# Nanobody design against a Polaribacter atrinae KTSC domain-containing protein

The nanobody covered a surface of the Polaribacter atrinae KTSC domain-containing protein where aromatic side chains from strands and a helix lay near an arginine-bearing loop. All structures and binding outcomes here were computed predictions, and none was measured.

Target sequence: MKKKYLLIVILFLSFNTFSQKTKCEDLIKYAKEESFYNEEISSYELSESSWLKKVKAYHFRNNSTLIIAEIKLKNSYETKKYVFCGVSFDTWVIFKTSVNQHNTTYGERFHKYIFNNKCDCN

Starting nanobody sequence: QVQLVESGGGLVQAGGSLRLSCAASRSDVNVLLIGWYRQAPGKQRELVADIARNGKIKYADSVKGRFTIARDNAKNTAYLQMNSLKPEDTAVYYCNAHLISLSGQQLWGQGTQVTVSS

Modelled complex:
């Protein structure tokens, strides 16, 4: 188990642009086991969003964050789960805390800080 | 404007014990993760132990069973009890913390020398 996750981390960090794709489920399993802290944006806080339905973050000691979001598909009742990589802890805090101090929505900040950082996984 | 205030350390005989402490200089910040790294001369800094706000703990394999980390969330303080010390535990021990403030922060203490003589 430990060696498998070390290989996944090495492949993710070293070869993401050129290597075989990792399964998104393996990244999620790694995050659940190896993160030091996780948190979720409450359903109450997201209840006003038409498209952003669930956001959960896993924080790692190297100052990185893996984010899982459920996003409503355009013209559909269904949501799809997406995994986001390459987001620093600092960026996550800016995303999360600005909702209480500014005239921006969670959806606007998600699009600005997180949306373009989808993990390269299946 | 937040600092980590370290105390403890010093010289001890092999088999002895020391207790390190590390406190955030402000009590009104959220400390998500706090712990120690150590660095011996000519070696890379390595994790010794840390403890998350939710109580999740990680130890380096080399210290398991000998070192115990705990935290007092009311004081934003962590403690590292180091028992059964060995000469190979000799290093500078650096407190490290991950905070939530207006922006995410990672802070380092200035380091505390621990010397274990045989």
């Amino acid at each position: 188990m430990k060696k498998k996750y070390l290989l996944i981390v090495i492949l993710f960090l070293s070869f993401n642009t050129f290597s075989q794709k990792t399964k998104c489920e393996d990244l999620i399993k790694y995050a659940k086991e190896e993160s030091f802290y996780n948190e979720e944006i409450s359903s109450y806080e997201l209840s006003e969003s038409s498209w952003l339905k669930k956001v959960k973050a896993y924080h790692f000691r190297n100052n990185s964050t893996l984010i899982i979001a459920e996003i409503k598909l355009k013209n559909s009742y269904e949501t799809k789960k997406y995994v986001f990589c390459g987001v620093s802890f600092d960026t996550w805090v800016i995303f999360k805390t600005s909702v209480n101090q500014h005239n921006t929505t969670y959806g606007e900040r998600f699009h600005k800080y997180i949306f373009n950082n989808k993990c390269d996984c299946n | 404007q937040v600092q980590l205030v370290e105390s403890g350390g010093g010289l001890v005989q092999a088999g002895g014990s020391l207790r390190l402490s590390c406190a955030a200089s402000r009590s009104d910040v959220n400390v998500l993760l706090i712990g120690w790294y150590r660095q011996a001369p000519g070696k890379q800094r390595e994790l010794v132990a840390d403890i998350a706000r939710n109580g999740k703990i990680k130890y380096a394999d080399s210290v398991k069973g000998r070192f115990t980390i705990a935290r007092d969330n009311a004081k934003n303080t962590a403690y590292l009890q180091m028992n059964s010390l060995k000469p190979e535990d000799t290093a500078v021990y650096y407190c490290n913390a991950h905070l939530i403030s207006l922006s995410g922060q990672q802070l380092w203490g200035q380091g505390t020398q621990v010397t274990v003589s045989s």

Residues are numbered sequentially along each chain, without an antibody numbering scheme. At the start, the nanobody's CDR1 loop set L32 against target Y37 and F89, and L33 against target F36. In CDR2, A52 also met F36, D50 formed a salt bridge with target R61, and K58 lay against that arginine. Binder R53 and K56 made hydrogen bonds to target Y37 and the S35 backbone, respectively, while H98 in CDR3 rested on target F36 and R61.

Each candidate carried a nanobody mutation and was compared with the parent, the best design up to that point.

## 1. L33I

L33I sharply reduced predicted binding. The CDR1 leucine had packed against target F36, whereas the isoleucine candidate could not be placed reliably on the target. Isoleucine is the same size but branches closer to the backbone, so the loss suggested a requirement for shape as well as hydrophobicity.

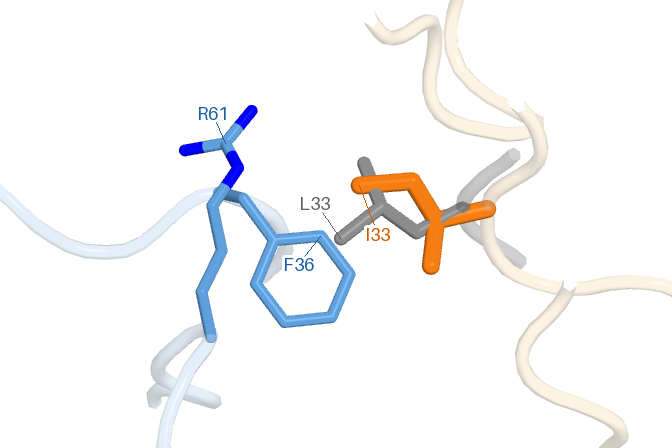
L33I is shown with the old side chain in gray, the new one in orange, and target F36 and R61 in blue. Dashes in these pictures mark polar contacts in a single prediction; only those that persist from model to model count as bonds in the text.

## 2. L99R

With L99R, predicted binding was essentially unchanged. Both side chains at this CDR3 position only grazed target F89, which probably explained why a new charge was tolerated. Binder Q105 gained packing against F89 without evident benefit.

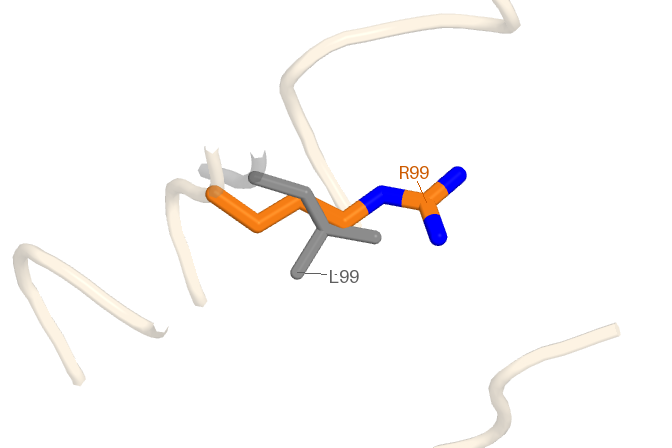
L99R is shown with no target residue near enough to draw.

## 3. H98Q

Predicted affinity decreased steeply with H98Q. The CDR3 histidine had lain against target F36 and R61, and glutamine left the complex without a dependable model. Its smaller, neutral amide may have been a poor substitute for a broad, flat group beside the aromatic ring.

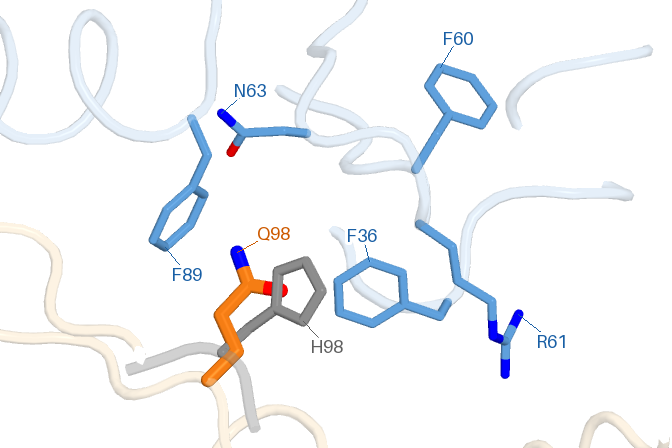
H98Q is shown near target F36, F60, R61, N63 and F89.

## 4. L99T

L99T left predicted binding about where it was. Threonine, like leucine, only brushed target F89. Hydrophobic, charged and small polar side chains had now performed alike here, suggesting that this position contributed little to the interface.

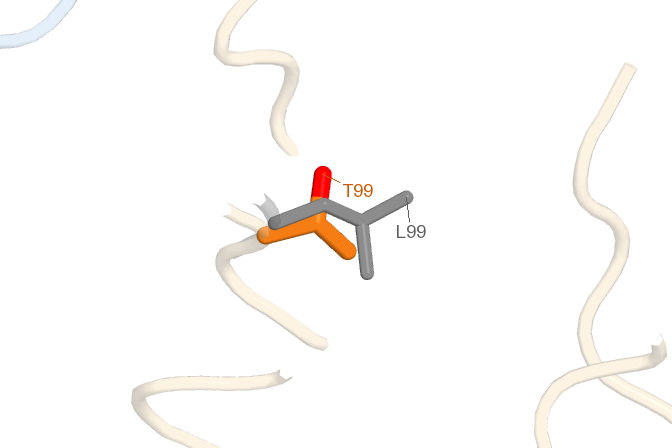
L99T is shown without target residues, as none lies close enough.

## 5. I100M

Predicted affinity held steady with I100M. The CDR3 isoleucine had made only glancing contact with target F89 and V93, while the longer methionine packed against both. The cost of ordering a flexible side chain may have offset the closer fit.

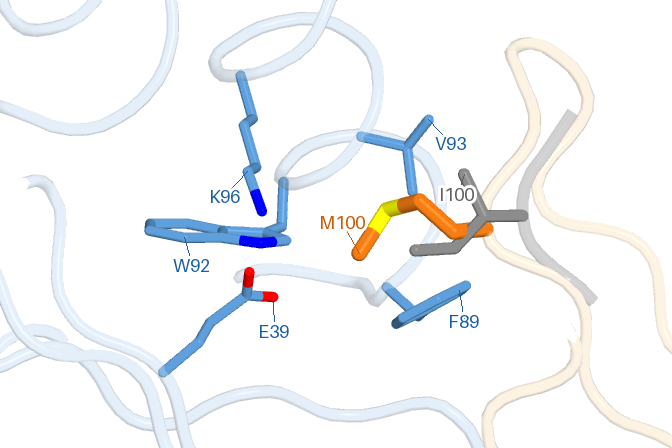
I100M is shown near target E39, F89, W92, V93 and K96.

## 6. L32M

L32M reduced predicted binding. In CDR1, leucine had packed against the rings of target Y37 and F89, but with methionine the binding orientation became uncertain. A compact, branched side chain may have suited this aromatic pair better than a long, flexible one.

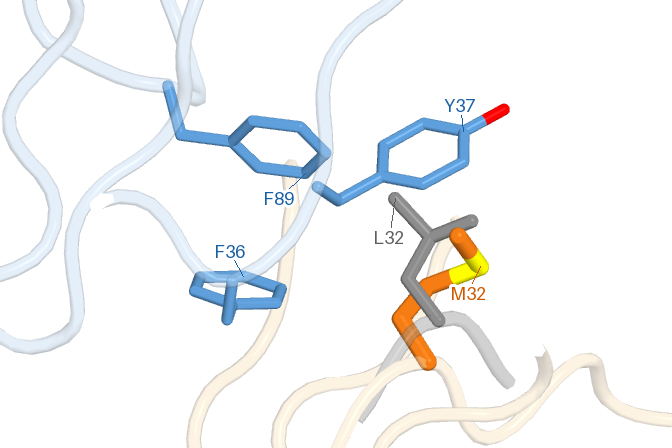
L32M is shown beside target F36, Y37 and F89.

## 7. I100L

I100L made no appreciable difference to predicted binding. Leucine settled against target V93, replacing isoleucine's faint contacts with F89 and V93. As with methionine, a modest rearrangement of nonpolar surface was apparently too little to matter.

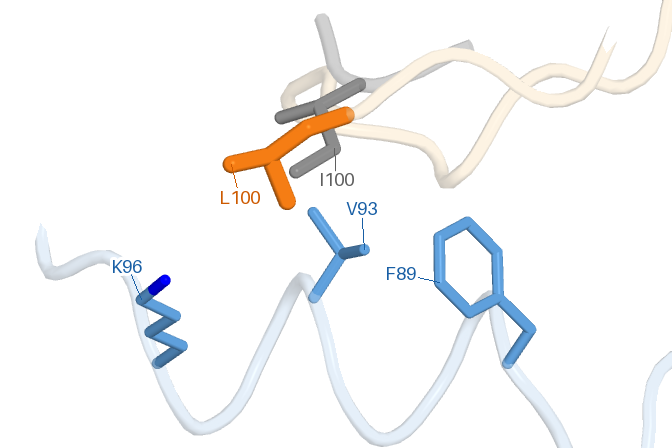
I100L is shown near target F89, V93 and K96.

## 8. L32F

Predicted binding was greatly reduced by L32F. Leucine's packing against target Y37 and F89 gave way to a complex that could not be modelled with confidence. Aromatic neighbours might seem to invite another ring, but the phenylalanine and methionine results together suggested a space fitted to leucine's shape.

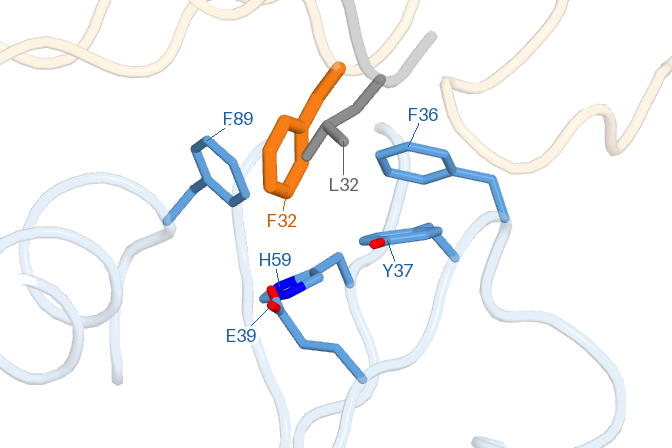
L32F is shown among target F36, Y37, E39, H59 and F89.

## 9. K58E

K58E decreased predicted affinity. The CDR2 lysine had packed against target R61 despite their shared positive charge. Glutamate could in principle have paired with the arginine, yet no reliable binding arrangement emerged. The lysine's packing may have been worth more than relief from the apparent repulsion.

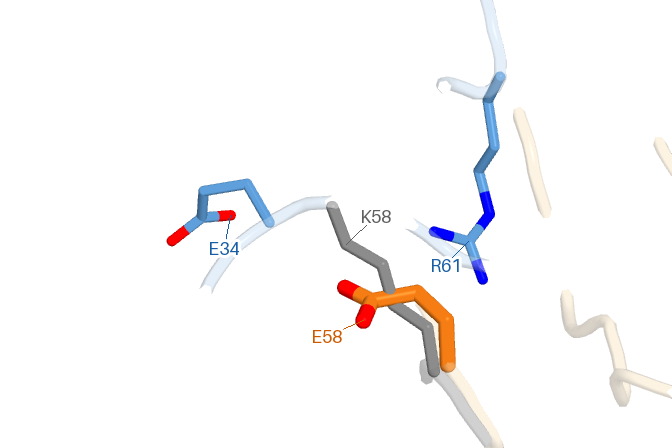
K58E is shown near target E34 and R61.

## 10. G104H

Predicted binding stayed much the same with G104H. The CDR3 glycine had only skimmed target F89, D90 and V93. Histidine packed against target N63 and F89, and its backbone formed a hydrogen bond with D90. These added contacts did not explain the neutral outcome, and the starting design remained the parent.

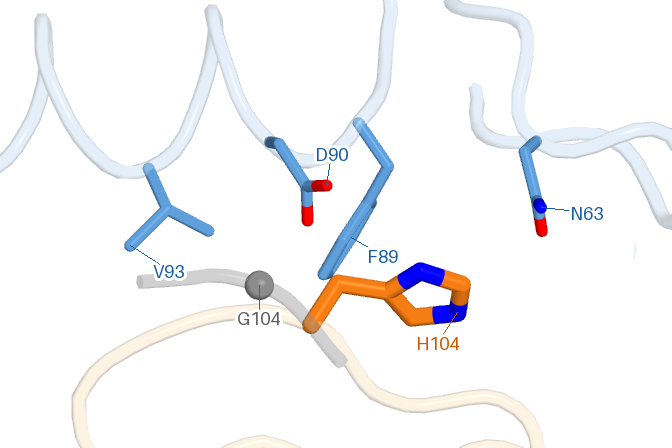
G104H is shown beside target N63, F89, D90 and V93.

## 11. Q105T

Q105T greatly improved predicted binding. The CDR3 glutamine had scarcely reached target D90, whereas threonine made a hydrogen bond to it and packed against target F89, D90 and V93. A short side chain bearing both hydroxyl and methyl groups plausibly suited this part acidic, part hydrophobic stretch of helix. Elsewhere, binder N54 gained packing on target Y37, and binder L102 on target I94. This candidate became the parent.

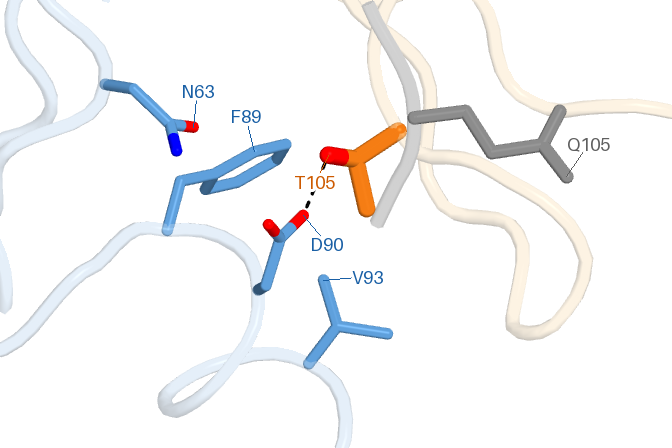
Q105T is shown beside target N63, F89, D90 and V93.

## 12. H98R

Predicted affinity increased with H98R. In the new parent, histidine packed against target F36 and made a hydrogen bond to the backbone of target R61. Arginine kept both interactions and also packed against R61, despite the like charge. It shares a flat, nitrogen-rich group with histidine and reaches further, which may explain why it helped where glutamine had not. H98R was carried forward with Q105T.

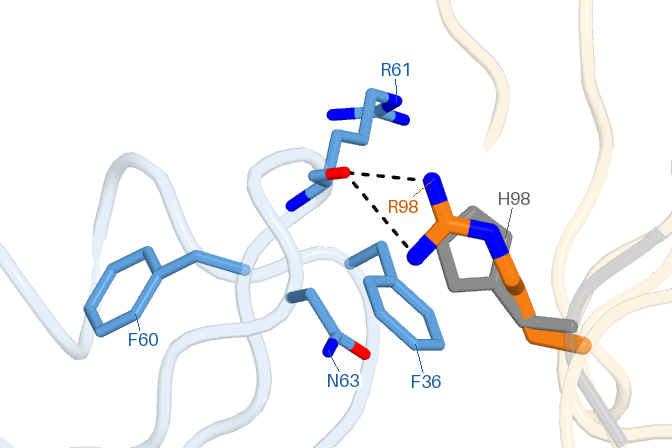
H98R is shown near target F36, F60, R61 and N63.

## 13. I100F

I100F improved predicted binding. Isoleucine had by now come to pack against target F89 and V93, and phenylalanine lay against V93 and K96 instead. Binder L102 gained contact with target T97, while binder T105 lost its packing on V93.

The broad ring may have covered the valine and the lysine's hydrocarbon stem better than an aliphatic side chain could. Methionine and leucine, however, had been tested in an earlier parent, so the comparison was indirect. The parent became H98R/I100F/Q105T.

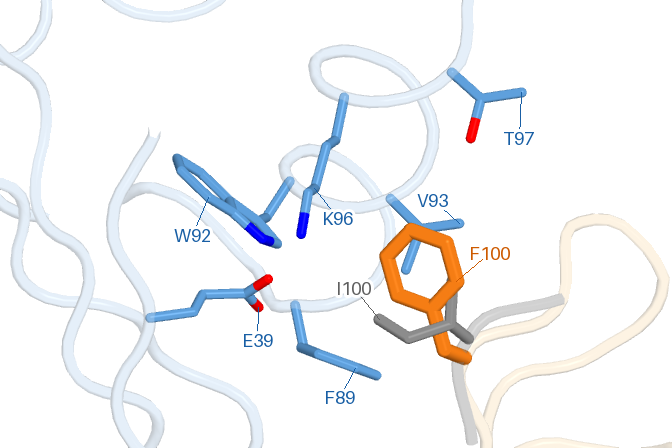
I100F is shown among target E39, F89, W92, V93, K96 and T97.

## 14. K56Y

With K56Y, predicted affinity decreased. The CDR2 lysine had donated hydrogen bonds to the backbone of target E33 and S35. Tyrosine lost these and only grazed target F36. Exposed backbone carbonyls probably favored a flexible, positively charged donor over a rigid ring.

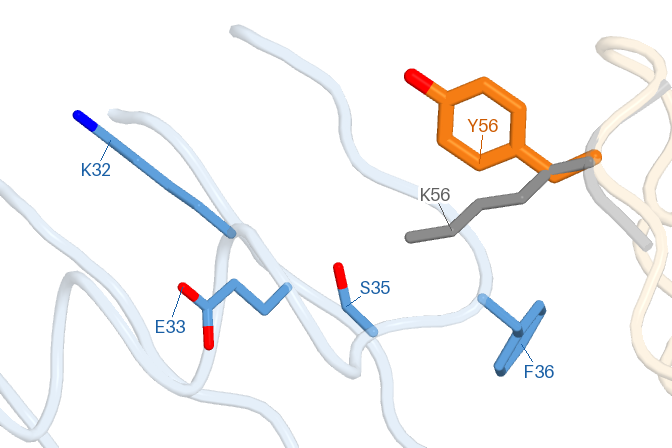
K56Y is shown near target K32, E33, S35 and F36.

## 15. L33F

L33F caused a large drop in predicted affinity. Leucine had still been packing against target F36, and phenylalanine yielded no trustworthy model of the complex. With both an isomer and a larger ring disfavored, this CDR1 position appeared to depend on leucine's particular shape.

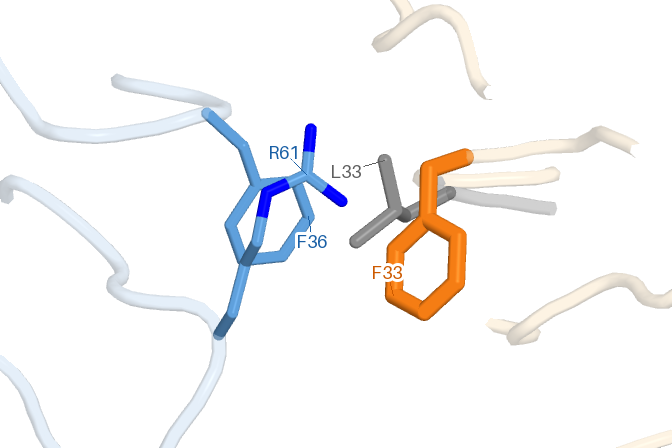
L33F is shown beside target F36 and R61.

## 16. T105Y

Predicted binding was strongly reduced with T105Y. Threonine had packed against target F89 and D90 and made a hydrogen bond to D90. Tyrosine kept the packing and added target V93 but lost that bond, probably because its hydroxyl sat too far from the backbone. A new hydrogen bond from binder R53 to target Y37, and packing of binder F100 on F89, did not compensate.

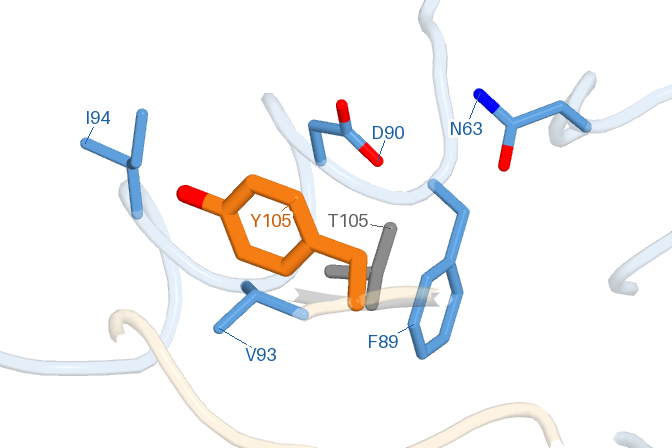
T105Y is shown near target N63, F89, D90, V93 and I94.

## 17. K58P

K58P markedly decreased predicted affinity. Proline still packed against target R61 and removed the like charge, but the wider interface shifted. Binder N54 lost its packing on target Y37, K56 its hydrogen bond to the target S35 backbone, and R98 its packing on R61. Binder R98 and F100 gained contact with target F89, and T105 with target V93.

Proline may have distorted the local backbone. Since glutamate had also been unfavorable, the lysine seemed to support the interface despite its charge.

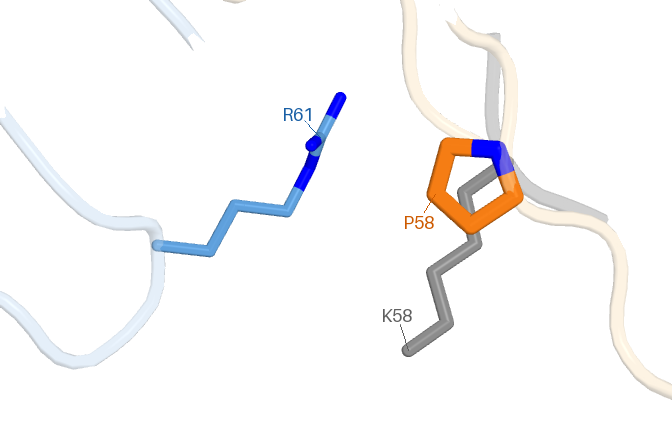
K58P is shown beside target R61, with the old binder laid onto the new pose.

## 18. T105Q

T105Q, which restored the original residue, greatly reduced predicted binding. Threonine's packing on target F89 and D90 and its hydrogen bond to D90 disappeared, and glutamine held no consistent contact. Binder F100 gained packing on target F89 and T97 without making up the loss. The reversal indicated that T105 still mattered with R98 and F100 present.

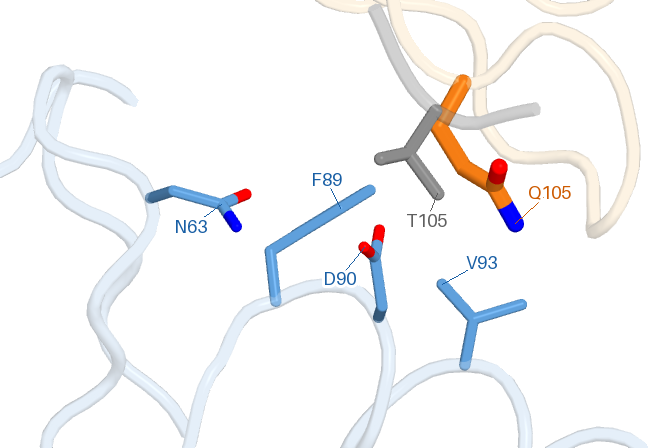
T105Q is shown near target N63, F89, D90 and V93.

## The best design

The best design was H98R/I100F/Q105T, with all its mutations in CDR3. Its interface was modelled with confidence, and its predicted binding was greatly improved over the start.

Final nanobody sequence: QVQLVESGGGLVQAGGSLRLSCAASRSDVNVLLIGWYRQAPGKQRELVADIARNGKIKYADSVKGRFTIARDNAKNTAYLQMNSLKPEDTAVYYCNARLFSLSGTQLWGQGTQVTVSS

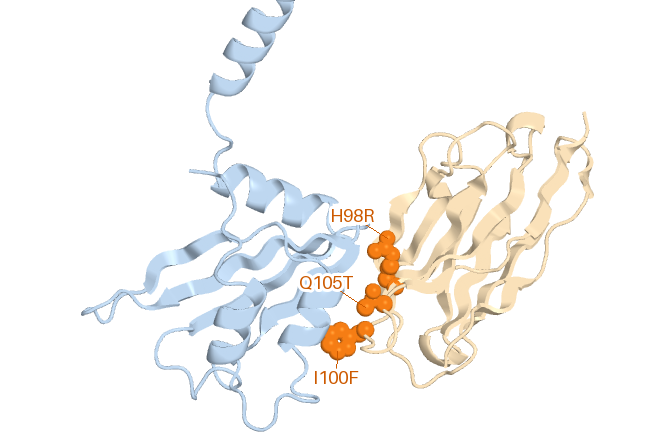
The final complex shows the target in pale blue, the nanobody in pale orange, and side chains that differ from the start as orange spheres.

## What the predictions favored on this target

On the target's helical face, the predictions favored threonine at binder position 105, small enough to pack by target F89 while bonding to D90. They also favored phenylalanine at binder position 100, over target V93 and K96. Binder L102 extended this hydrophobic contact across target V93, I94, T97 and V99, although it was never varied.

Around target F36, Y37 and F89, the preferred residues were leucines at binder positions 32 and 33. Near target R61, the models favored arginine at binder position 98 and lysine at 58, alongside the untested salt bridge from binder D50. Binder position 56 was best served by lysine, which donated hydrogen bonds to the backbone of target E33 and S35.

The predictions argued against reshaping the CDR1 leucines, placing glutamine at 98 or 105, placing tyrosine at 56 or 105, or replacing K58 merely because it lay near another positive charge. Binder positions 99 and 104 tolerated the substitutions tried but offered no gain. Overall, the models favored side chains of well-matched shape that preserved the hydrogen bonds to the target, and extra contact alone was not enough.